How does a nanobody hold on to a surface where hydrophobic side chains lie among charges of both signs? Covering the greasy parts pays, but any charged group that loses its water needs a partner in return. That is the problem at this site on an AMP-dependent synthetase and ligase from Enterobacteriaceae, where a short strand, a helix and several loops come together. Every structure and outcome we discuss is a model's prediction, untested at the bench.

Here is the target: MESLPGRKKDIIVRGGENISSREVEDILLQHPKIHDACVVAMPDERLGERSCAYVVLKAPHHSLSLEEVVAFFSRKRVAKYKYPEHIVVIEKLPRTASGKIQKFLLRKDIMRRLTQDVCE

And here is the starting nanobody: DVQLVESGGGLVQPGGSLRLSCAASGFTITDYDMGWFRQAPGKEREFIGAIDGEYGIIYYAVSEKGRFTISRDNSKNTLYLQMNSLRPEDTAVYYCAAVGLGKLSKRAEKYDYWGQGTLVTVSS

Backbone model:
């Protein structure tokens, strides 16, 4: 019986493949530039969903490209369907007062990016 | 007392790079949403991108395909625009702007505070 909040939200279904967002987040957190990470589903017409990683870097003036992340996952021998397909660098993850990540705000941001609507 | 001062503009060859700065005073940049705009001669102000004040989520105009990068240094109260692979059509006056949290927009008329601009000239 699934009674824990967010358990269904932790699965991204990409072209019939199940991706654990927690597994991808744990791998991202091993990257030397990454301080914090949250992986959310990004709607996709063809595959249903793709993974999008919101990352906070250890040094605020550094950058991190998708190519760098893909190379890191490849060196870890991660199955290719689990690779993040979008990277968004942010300064901090949105959290409640209790410290819980507010993934719905990140999903809202994804929808804004997909519709090219920057605030209307 | 709110002031935005852009700097870092200048003359650059095609393919070159420039980093623009927007130094803010009279407010803390994390308390505002901020954006970069540009205005070429004879044209309206064009949205480049913006950053929300609270989380630092960055948005770019669709037409900007990875050549420009927005960042900020909150300890220096400064917003940056890194411009790479510059082209003659990037010649414009570049402005930073600020608006209250949650009011970030691609529309220039939504912003309450503006800098005086810094000129970027890209010529061969």
């Amino acid at each position: 019986m699934e009674s824990l909040p967010g358990r269904k939200k932790d699965i991204i279904v990409r072209g019939g493949e199940n991706i654990s967002s927690r597994e991808v987040e744990d791998i991202l957190l091993q990257h030397p530039k990454i301080h914090d990470a949250c992986v959310v589903a990004m709607p996709d017409e063809r595959l249903g969903e793709r993974s999008c990683a919101y990352v906070v870097l250890k040094a605020p003036h550094h950058s991190l490209s998708l190519e760098e992340v893909v190379a890191f996952f490849s060196r870890k021998r991660v199955a290719k369907y689990k690779y993040p397909e979008h990277i968004v660098v942010i300064e901090k993850l949105p959290r409640t007062a209790s410290g819980k990540i507010q993934k719905f705000l990140l999903r809202k941001d994804i929808m804004r990016r997909l519709t090219q609507d920057v605030c209307e | 007392d709110v002031q935005l001062v852009e700097s870092g503009g200048g003359l650059v060859q095609p393919g070159g790079s420039l980093r623009l700065s927007c130094a803010a005073s009279g407010f803390t940049i994390t308390d505002y949403d901020m954006g970069w705009f540009r205005q070429a001669p004879g044209k309206e102000r064009e949205f480049i991108g913006a950053i929300d004040g609270e989380y630092g989520i960055i948005y770019y105009a669709v037409s900007e395909k990875g050549r420009f990068t927005i960042s900020r240094d909150n300890s220096k109260n400064t917003l940056y625009l890194q411009m790479n692979s510059l082209r003659p059509e990037d010649t414009a006056v570049y402005y930073c702007a600020a608006v209250g949290l949650g009011k970030l927009s691609k529309r220039a008329e939504k912003y309450d505070y503006w800098g005086q601009g810094t000129l970027v000239t890209v010529s061969s």

Residues are numbered sequentially along each chain, not by an antibody scheme. Each design mutates the incumbent, the best binder so far, and is compared with it. The starting nanobody cannot be placed reliably on the target, so we begin without knowing what its residues touch.

We open in the binder's CDR3 loop with Lys106Met, which keeps a long, flexible side chain and removes its positive charge. This design is predicted to bind worse. Its placement is uncertain too, so although the charge may be useful, we cannot name a partner for it.

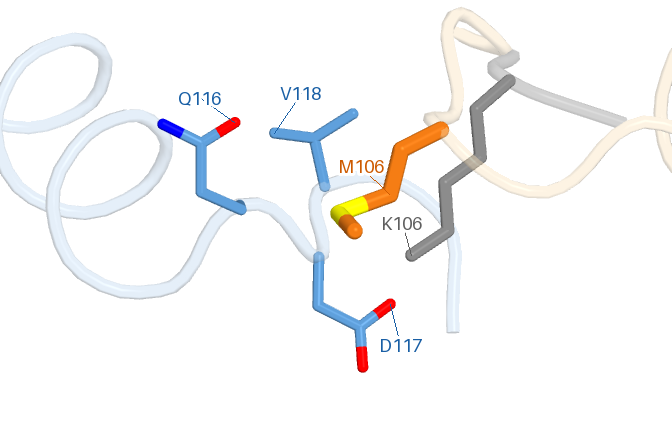
Lys106Met, with the old side chain in gray, the new one in orange, and target Gln116, Asp117 and Val118 in blue. These views use one predicted model apiece and draw its polar contacts as dashes; the text follows the consensus of the predictions, so the two can differ.

Over in CDR2, Gly56Leu puts a bulky hydrophobic group where there was no side chain. The prediction is for worse binding, again without a settled pose. Glycine fits tight spaces and allows unusual backbone angles, and either property could matter here.

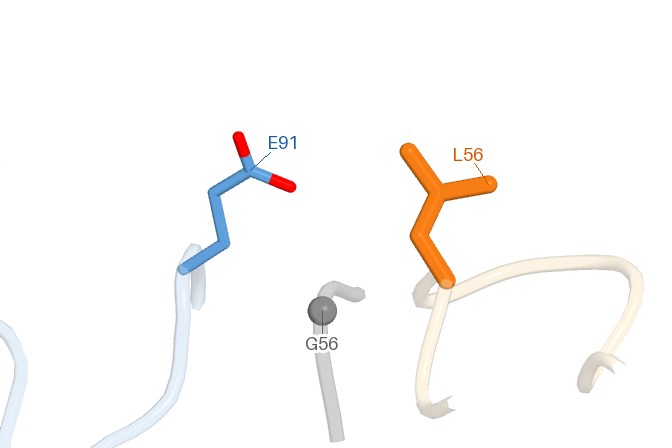
Gly56Leu, shown with target Glu91.

Lys110Tyr exchanges a charged CDR3 side chain for an aromatic ring. It too is predicted to bind worse than the incumbent, and there are no dependable contacts to tell us why.

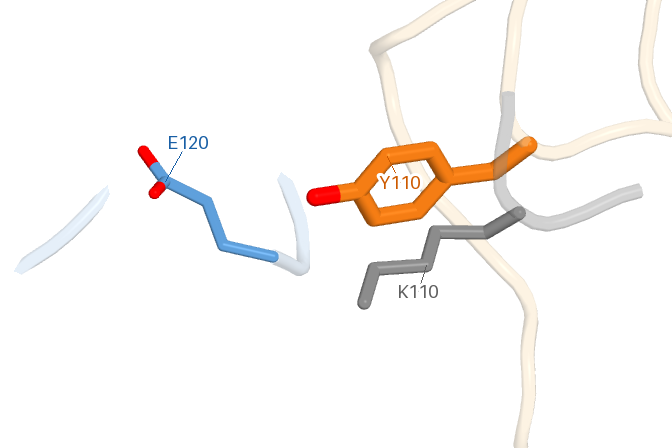
Lys110Tyr, shown with target Glu120.

With Tyr59Ile, a CDR2 position stays hydrophobic but trades its ring and hydroxyl for a shorter, branched chain. Predicted binding is worse. The complex remains ill defined, but we may suspect that tyrosine supplies something beyond greasiness.

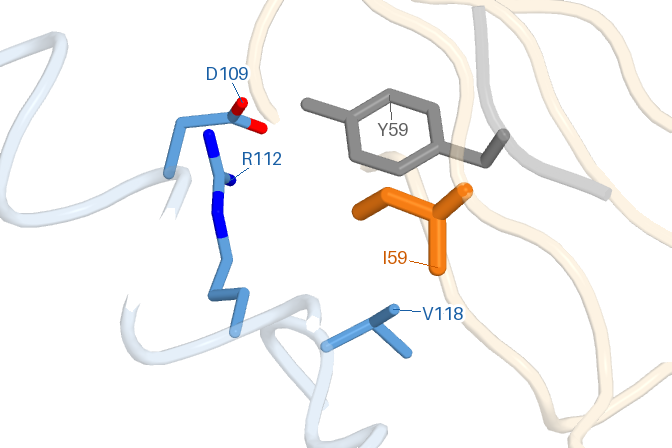
Tyr59Ile, with Asp109, Arg112 and Val118 of the target.

Tyr55Glu replaces another CDR2 tyrosine, this time with an acid. The result is predicted to bind worse. Lost aromatic surface or added negative charge could be responsible, and without a trustworthy pose we cannot separate them.

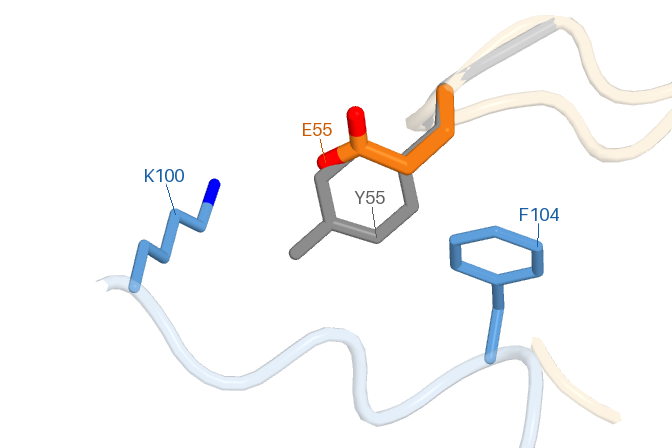
Tyr55Glu, with the old binder laid onto the new pose and target Lys100 and Phe104 drawn.

Back at binder position 56, Gly56Ala adds just a methyl group. This design is predicted to bind worse, and its placement stays unclear. Since both alanine and leucine lose to glycine, the position probably has no spare room or needs glycine's backbone freedom.

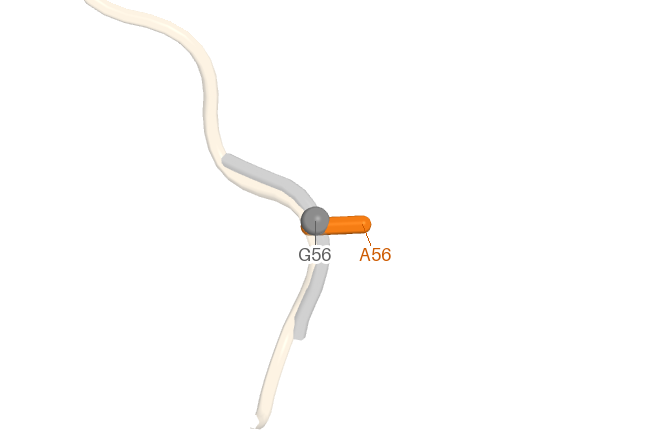
Gly56Ala, with the old binder laid onto the new pose and no target residue near enough to draw.

Ser105Thr also adds a methyl, here in CDR3, while keeping the hydroxyl. It is predicted to bind about as well as the incumbent, which stays. No clear pose emerges, so we learn only that the extra branch seems tolerated.

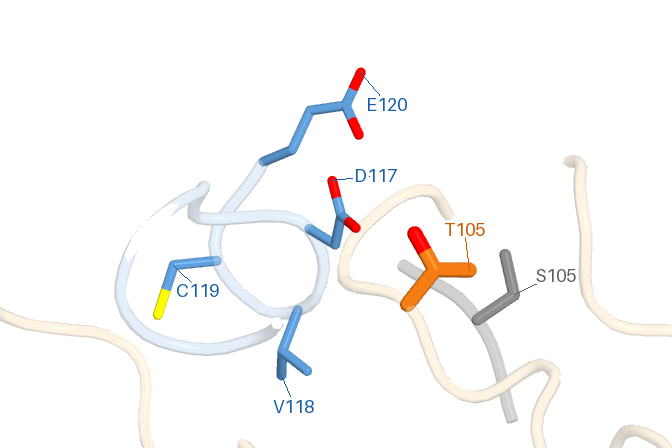
Ser105Thr, with target Asp117, Val118, Cys119 and Glu120.

Near the beginning of CDR2, Ile51Arg turns a compact hydrophobic residue into a long, positive one. Binding is predicted to be worse. We have no reliable contacts to consult, though isoleucine at this position often helps pack a nanobody's own fold, a job arginine would do poorly.

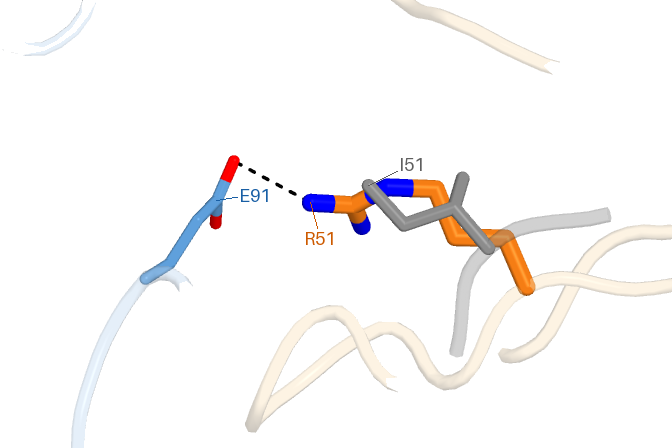
Ile51Arg, shown with target Glu91.

Glu54Tyr takes an acid out of CDR2 and installs an aromatic ring. This variant is predicted to bind worse, with its position on the target still unresolved. Perhaps the carboxylate is useful, or perhaps the ring is hard to accommodate.

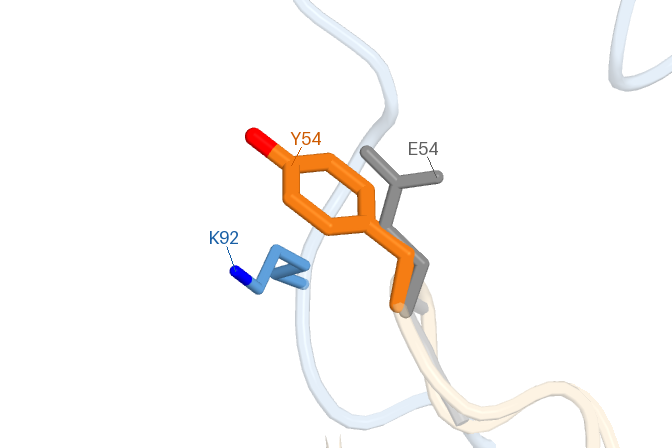
Glu54Tyr, shown with target Lys92.

Asp52Ser takes a different acid out of CDR2 and installs a small hydroxyl group. The design is predicted to bind far better and becomes the incumbent, now with a pose we can read. Yet Ser52 makes no consistent contact with the target in this model, so the benefit looks indirect. Aspartate may have been costly to bury, or may have held the loop in an unsuitable shape. We carry the serine forward.

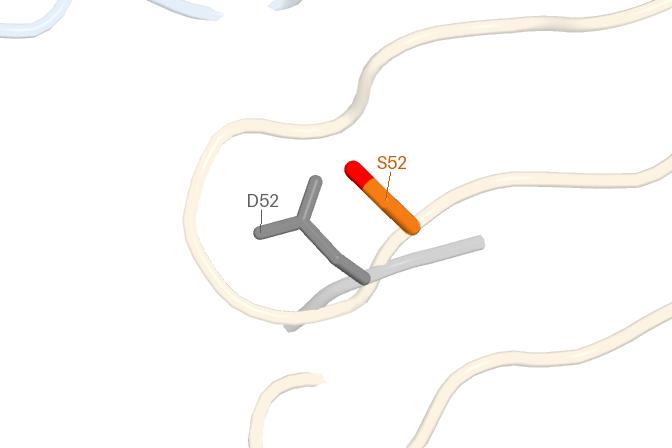
Asp52Ser, with no target residue near enough to draw.

In this incumbent, Ile57 of CDR2 rests against target Ile90 and Asp109, and Ile57Lys puts a positive charge in its place. Predicted binding is far worse, and the defined pose is lost. You might expect lysine to pair with the aspartate, but hydrophobic packing against Ile90 is apparently worth more than that opportunity.

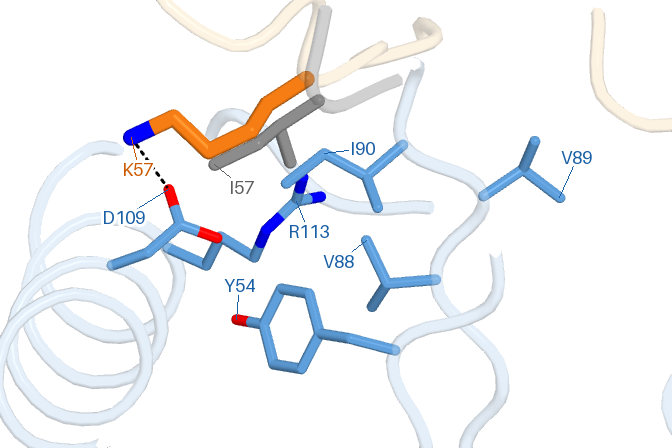
Ile57Lys, with target residues including Val89, Ile90, Asp109 and Arg113.

Ser105Arg lengthens and charges a CDR3 residue that only grazes target Val118. Predicted binding is essentially unchanged, and we keep serine. The new arginine lies near target Arg112, a like charge, without evident cost, possibly because water screens the pair.

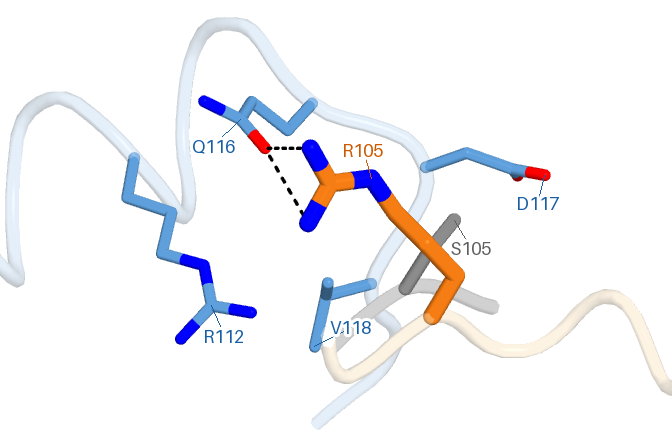
Ser105Arg, with target Arg112, Gln116, Asp117 and Val118.

Two residues along, Arg107Lys swaps one base for another where the arginine has no persistent target partner. The design is predicted to bind about equally well and is not adopted. Lysine does lie against target Asp117 and forms a salt bridge with it. An ion pair often does little more than repay the cost of shedding water, which may be the case here.

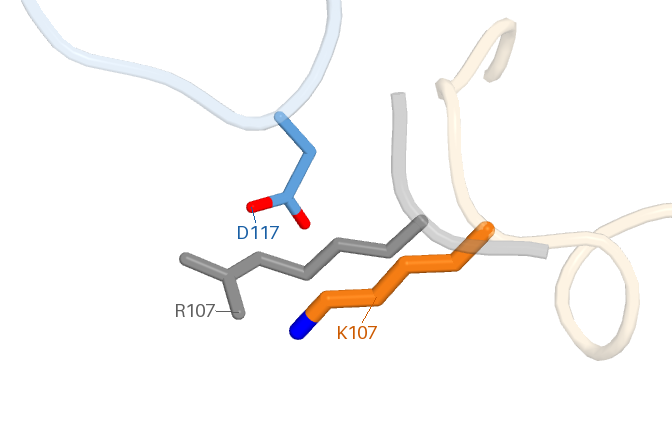
Arg107Lys, shown with target Asp117.

Now consider Tyr59Leu. The incumbent's tyrosine hydrogen bonds to target Asp109 and lies against Asp109, Arg113 and Val118. With leucine, the nanobody is predicted to bind far worse. At this position only the contact with Arg113 survives, and over in CDR3, binder Lys106 loses its packing against target Asp117. The tyrosine seems to brace the target's helix and the tail beyond it, helping a second binder loop to sit in place.

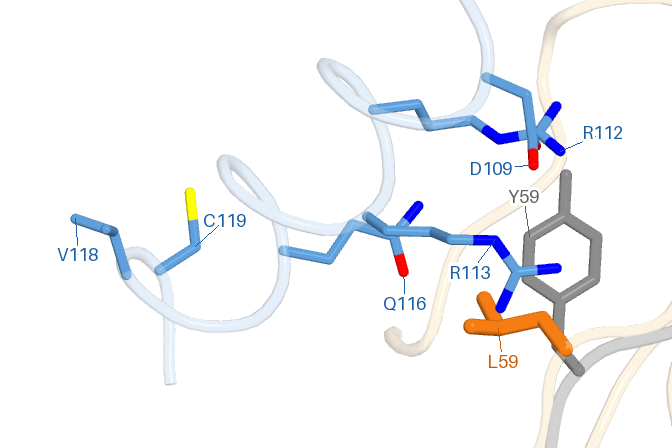
Tyr59Leu, with target residues including Asp109, Arg112, Arg113 and Val118.

Tyr59Ile, now on the Ser52 background, replaces that same hydrogen-bonding ring with a chain that branches nearer the backbone. The prediction is far worse binding, and no dependable pose remains. Both aliphatic replacements lose, which suggests that this spot needs tyrosine's reach, its flat ring, its hydroxyl, or some combination of them.

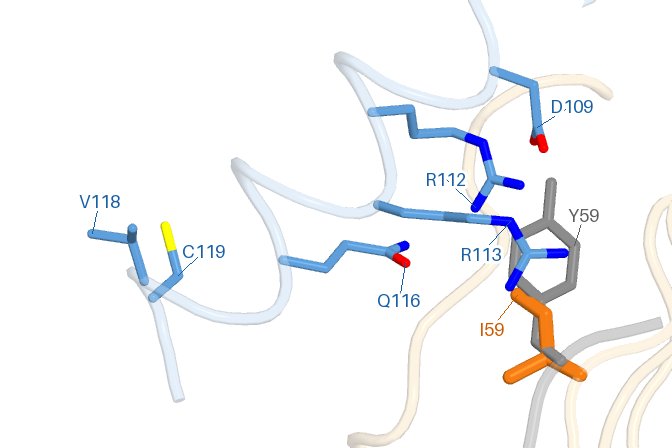
Tyr59Ile, with target residues including Asp109, Arg113, Gln116 and Val118.

Next door is Ile58Leu. The binder's isoleucine lies against target Val89, and its backbone hydrogen bonds to the backbone of Val89 and to target Arg113. This design is predicted to bind better, making Asp52Ser + Ile58Leu the incumbent. Leucine keeps all the same contacts, so they do not explain the gain. Moving the branch point outward may simply let the side chain fit more comfortably beside the paired backbones.

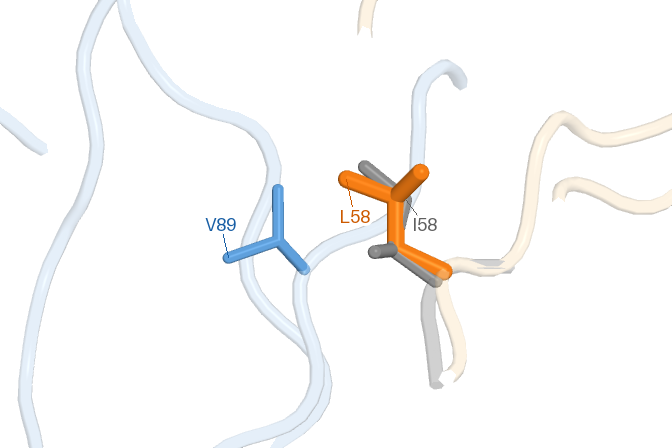
Ile58Leu, shown with target Val89.

On this background we revisit Ser105Thr, where the serine has no lasting contact with the target. Predicted binding is much the same, and the incumbent stands. Threonine does hydrogen bond to the backbone of target Asp117. But with serine, threonine and arginine all faring alike, the identity of this side chain appears to matter little.

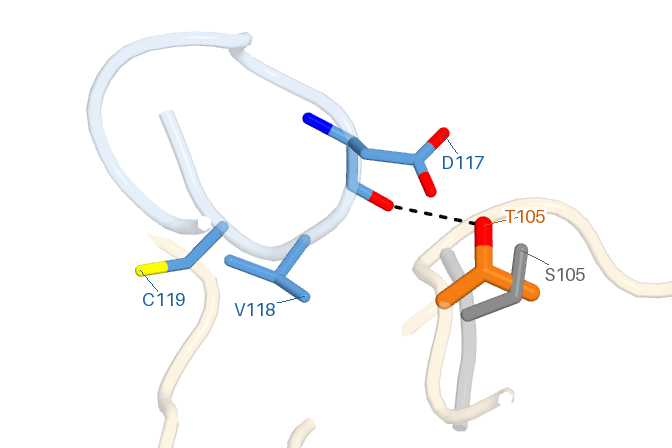
Ser105Thr, with target Asp117, Val118 and Cys119.

Leu104Gly removes a CDR3 side chain that just brushes target Arg112. The nanobody is predicted to bind better, and the mutation is kept. The backbone of Gly104 now hydrogen bonds to Arg112. Contacts also appear in CDR2, where binder Ile51 meets target Glu91 and binder Glu54 forms a salt bridge with target Lys92. Plausibly, a smaller, more flexible residue lets the backbone approach the arginine and the whole nanobody settle a little differently.

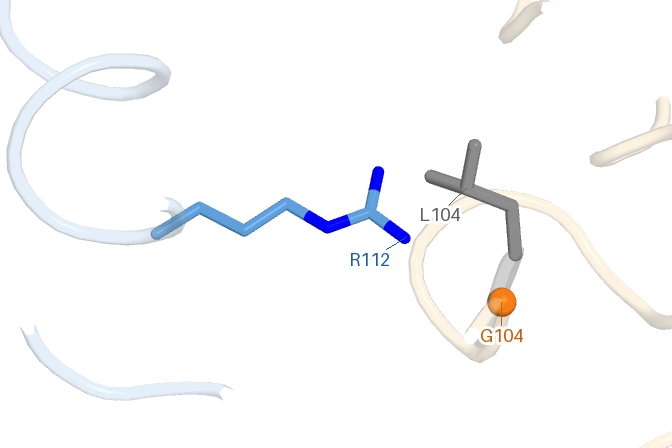
Leu104Gly, shown with target Arg112.

The best design of the series is therefore Asp52Ser + Ile58Leu + Leu104Gly. It is predicted to bind far better than the start, and its interface is modelled with confidence.

Its sequence is: DVQLVESGGGLVQPGGSLRLSCAASGFTITDYDMGWFRQAPGKEREFIGAISGEYGILYYAVSEKGRFTISRDNSKNTLYLQMNSLRPEDTAVYYCAAVGLGKGSKRAEKYDYWGQGTLVTVSS

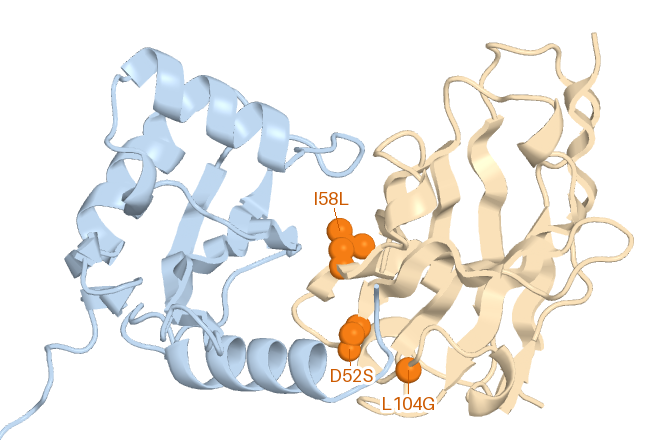
The whole final complex, with the target in pale blue, the binder in pale orange, and the side chains that differ from the start as orange spheres.

So what does this target want? The predictions favor a CDR2 that runs backbone to backbone along the target from Val89 to Lys92. Binder Leu58 pairs with Val89, Gly56 with Glu91, and Tyr55 with Glu91 and Lys92. Side chains then cover the neighbouring surface: Tyr55 lies on target Ile90, Lys92 and Pro94, Ile57 on Ile90 and Asp109, and Tyr59 on Arg113 and Val118 while hydrogen bonding to Asp109. Among the residues compared, the preference is for tyrosine at 55 and 59, glycine at 56, isoleucine at 51 and 57, and leucine at 58.

Around that core, the models favor small residues and matched charges. In the final complex, target Arg112 hydrogen bonds with binder Ser52 and the Gly104 backbone, and forms a salt bridge with Asp33 of CDR1. Binder Glu54 pairs with target Lys92, and framework Arg72 with target Glu91. CDR3 residues 105 to 107 gather around target Asp117, with lysine preferred over methionine at 106 and some latitude at 105 and 107.

What the predictions discourage is an acid at binder position 52 or 55, a positive charge at 51 or 57, added bulk at 56 or 104, and an aliphatic stand-in for Tyr59. They favor getting CDR2 to fit closely ahead of adding polar contacts to the target's tail.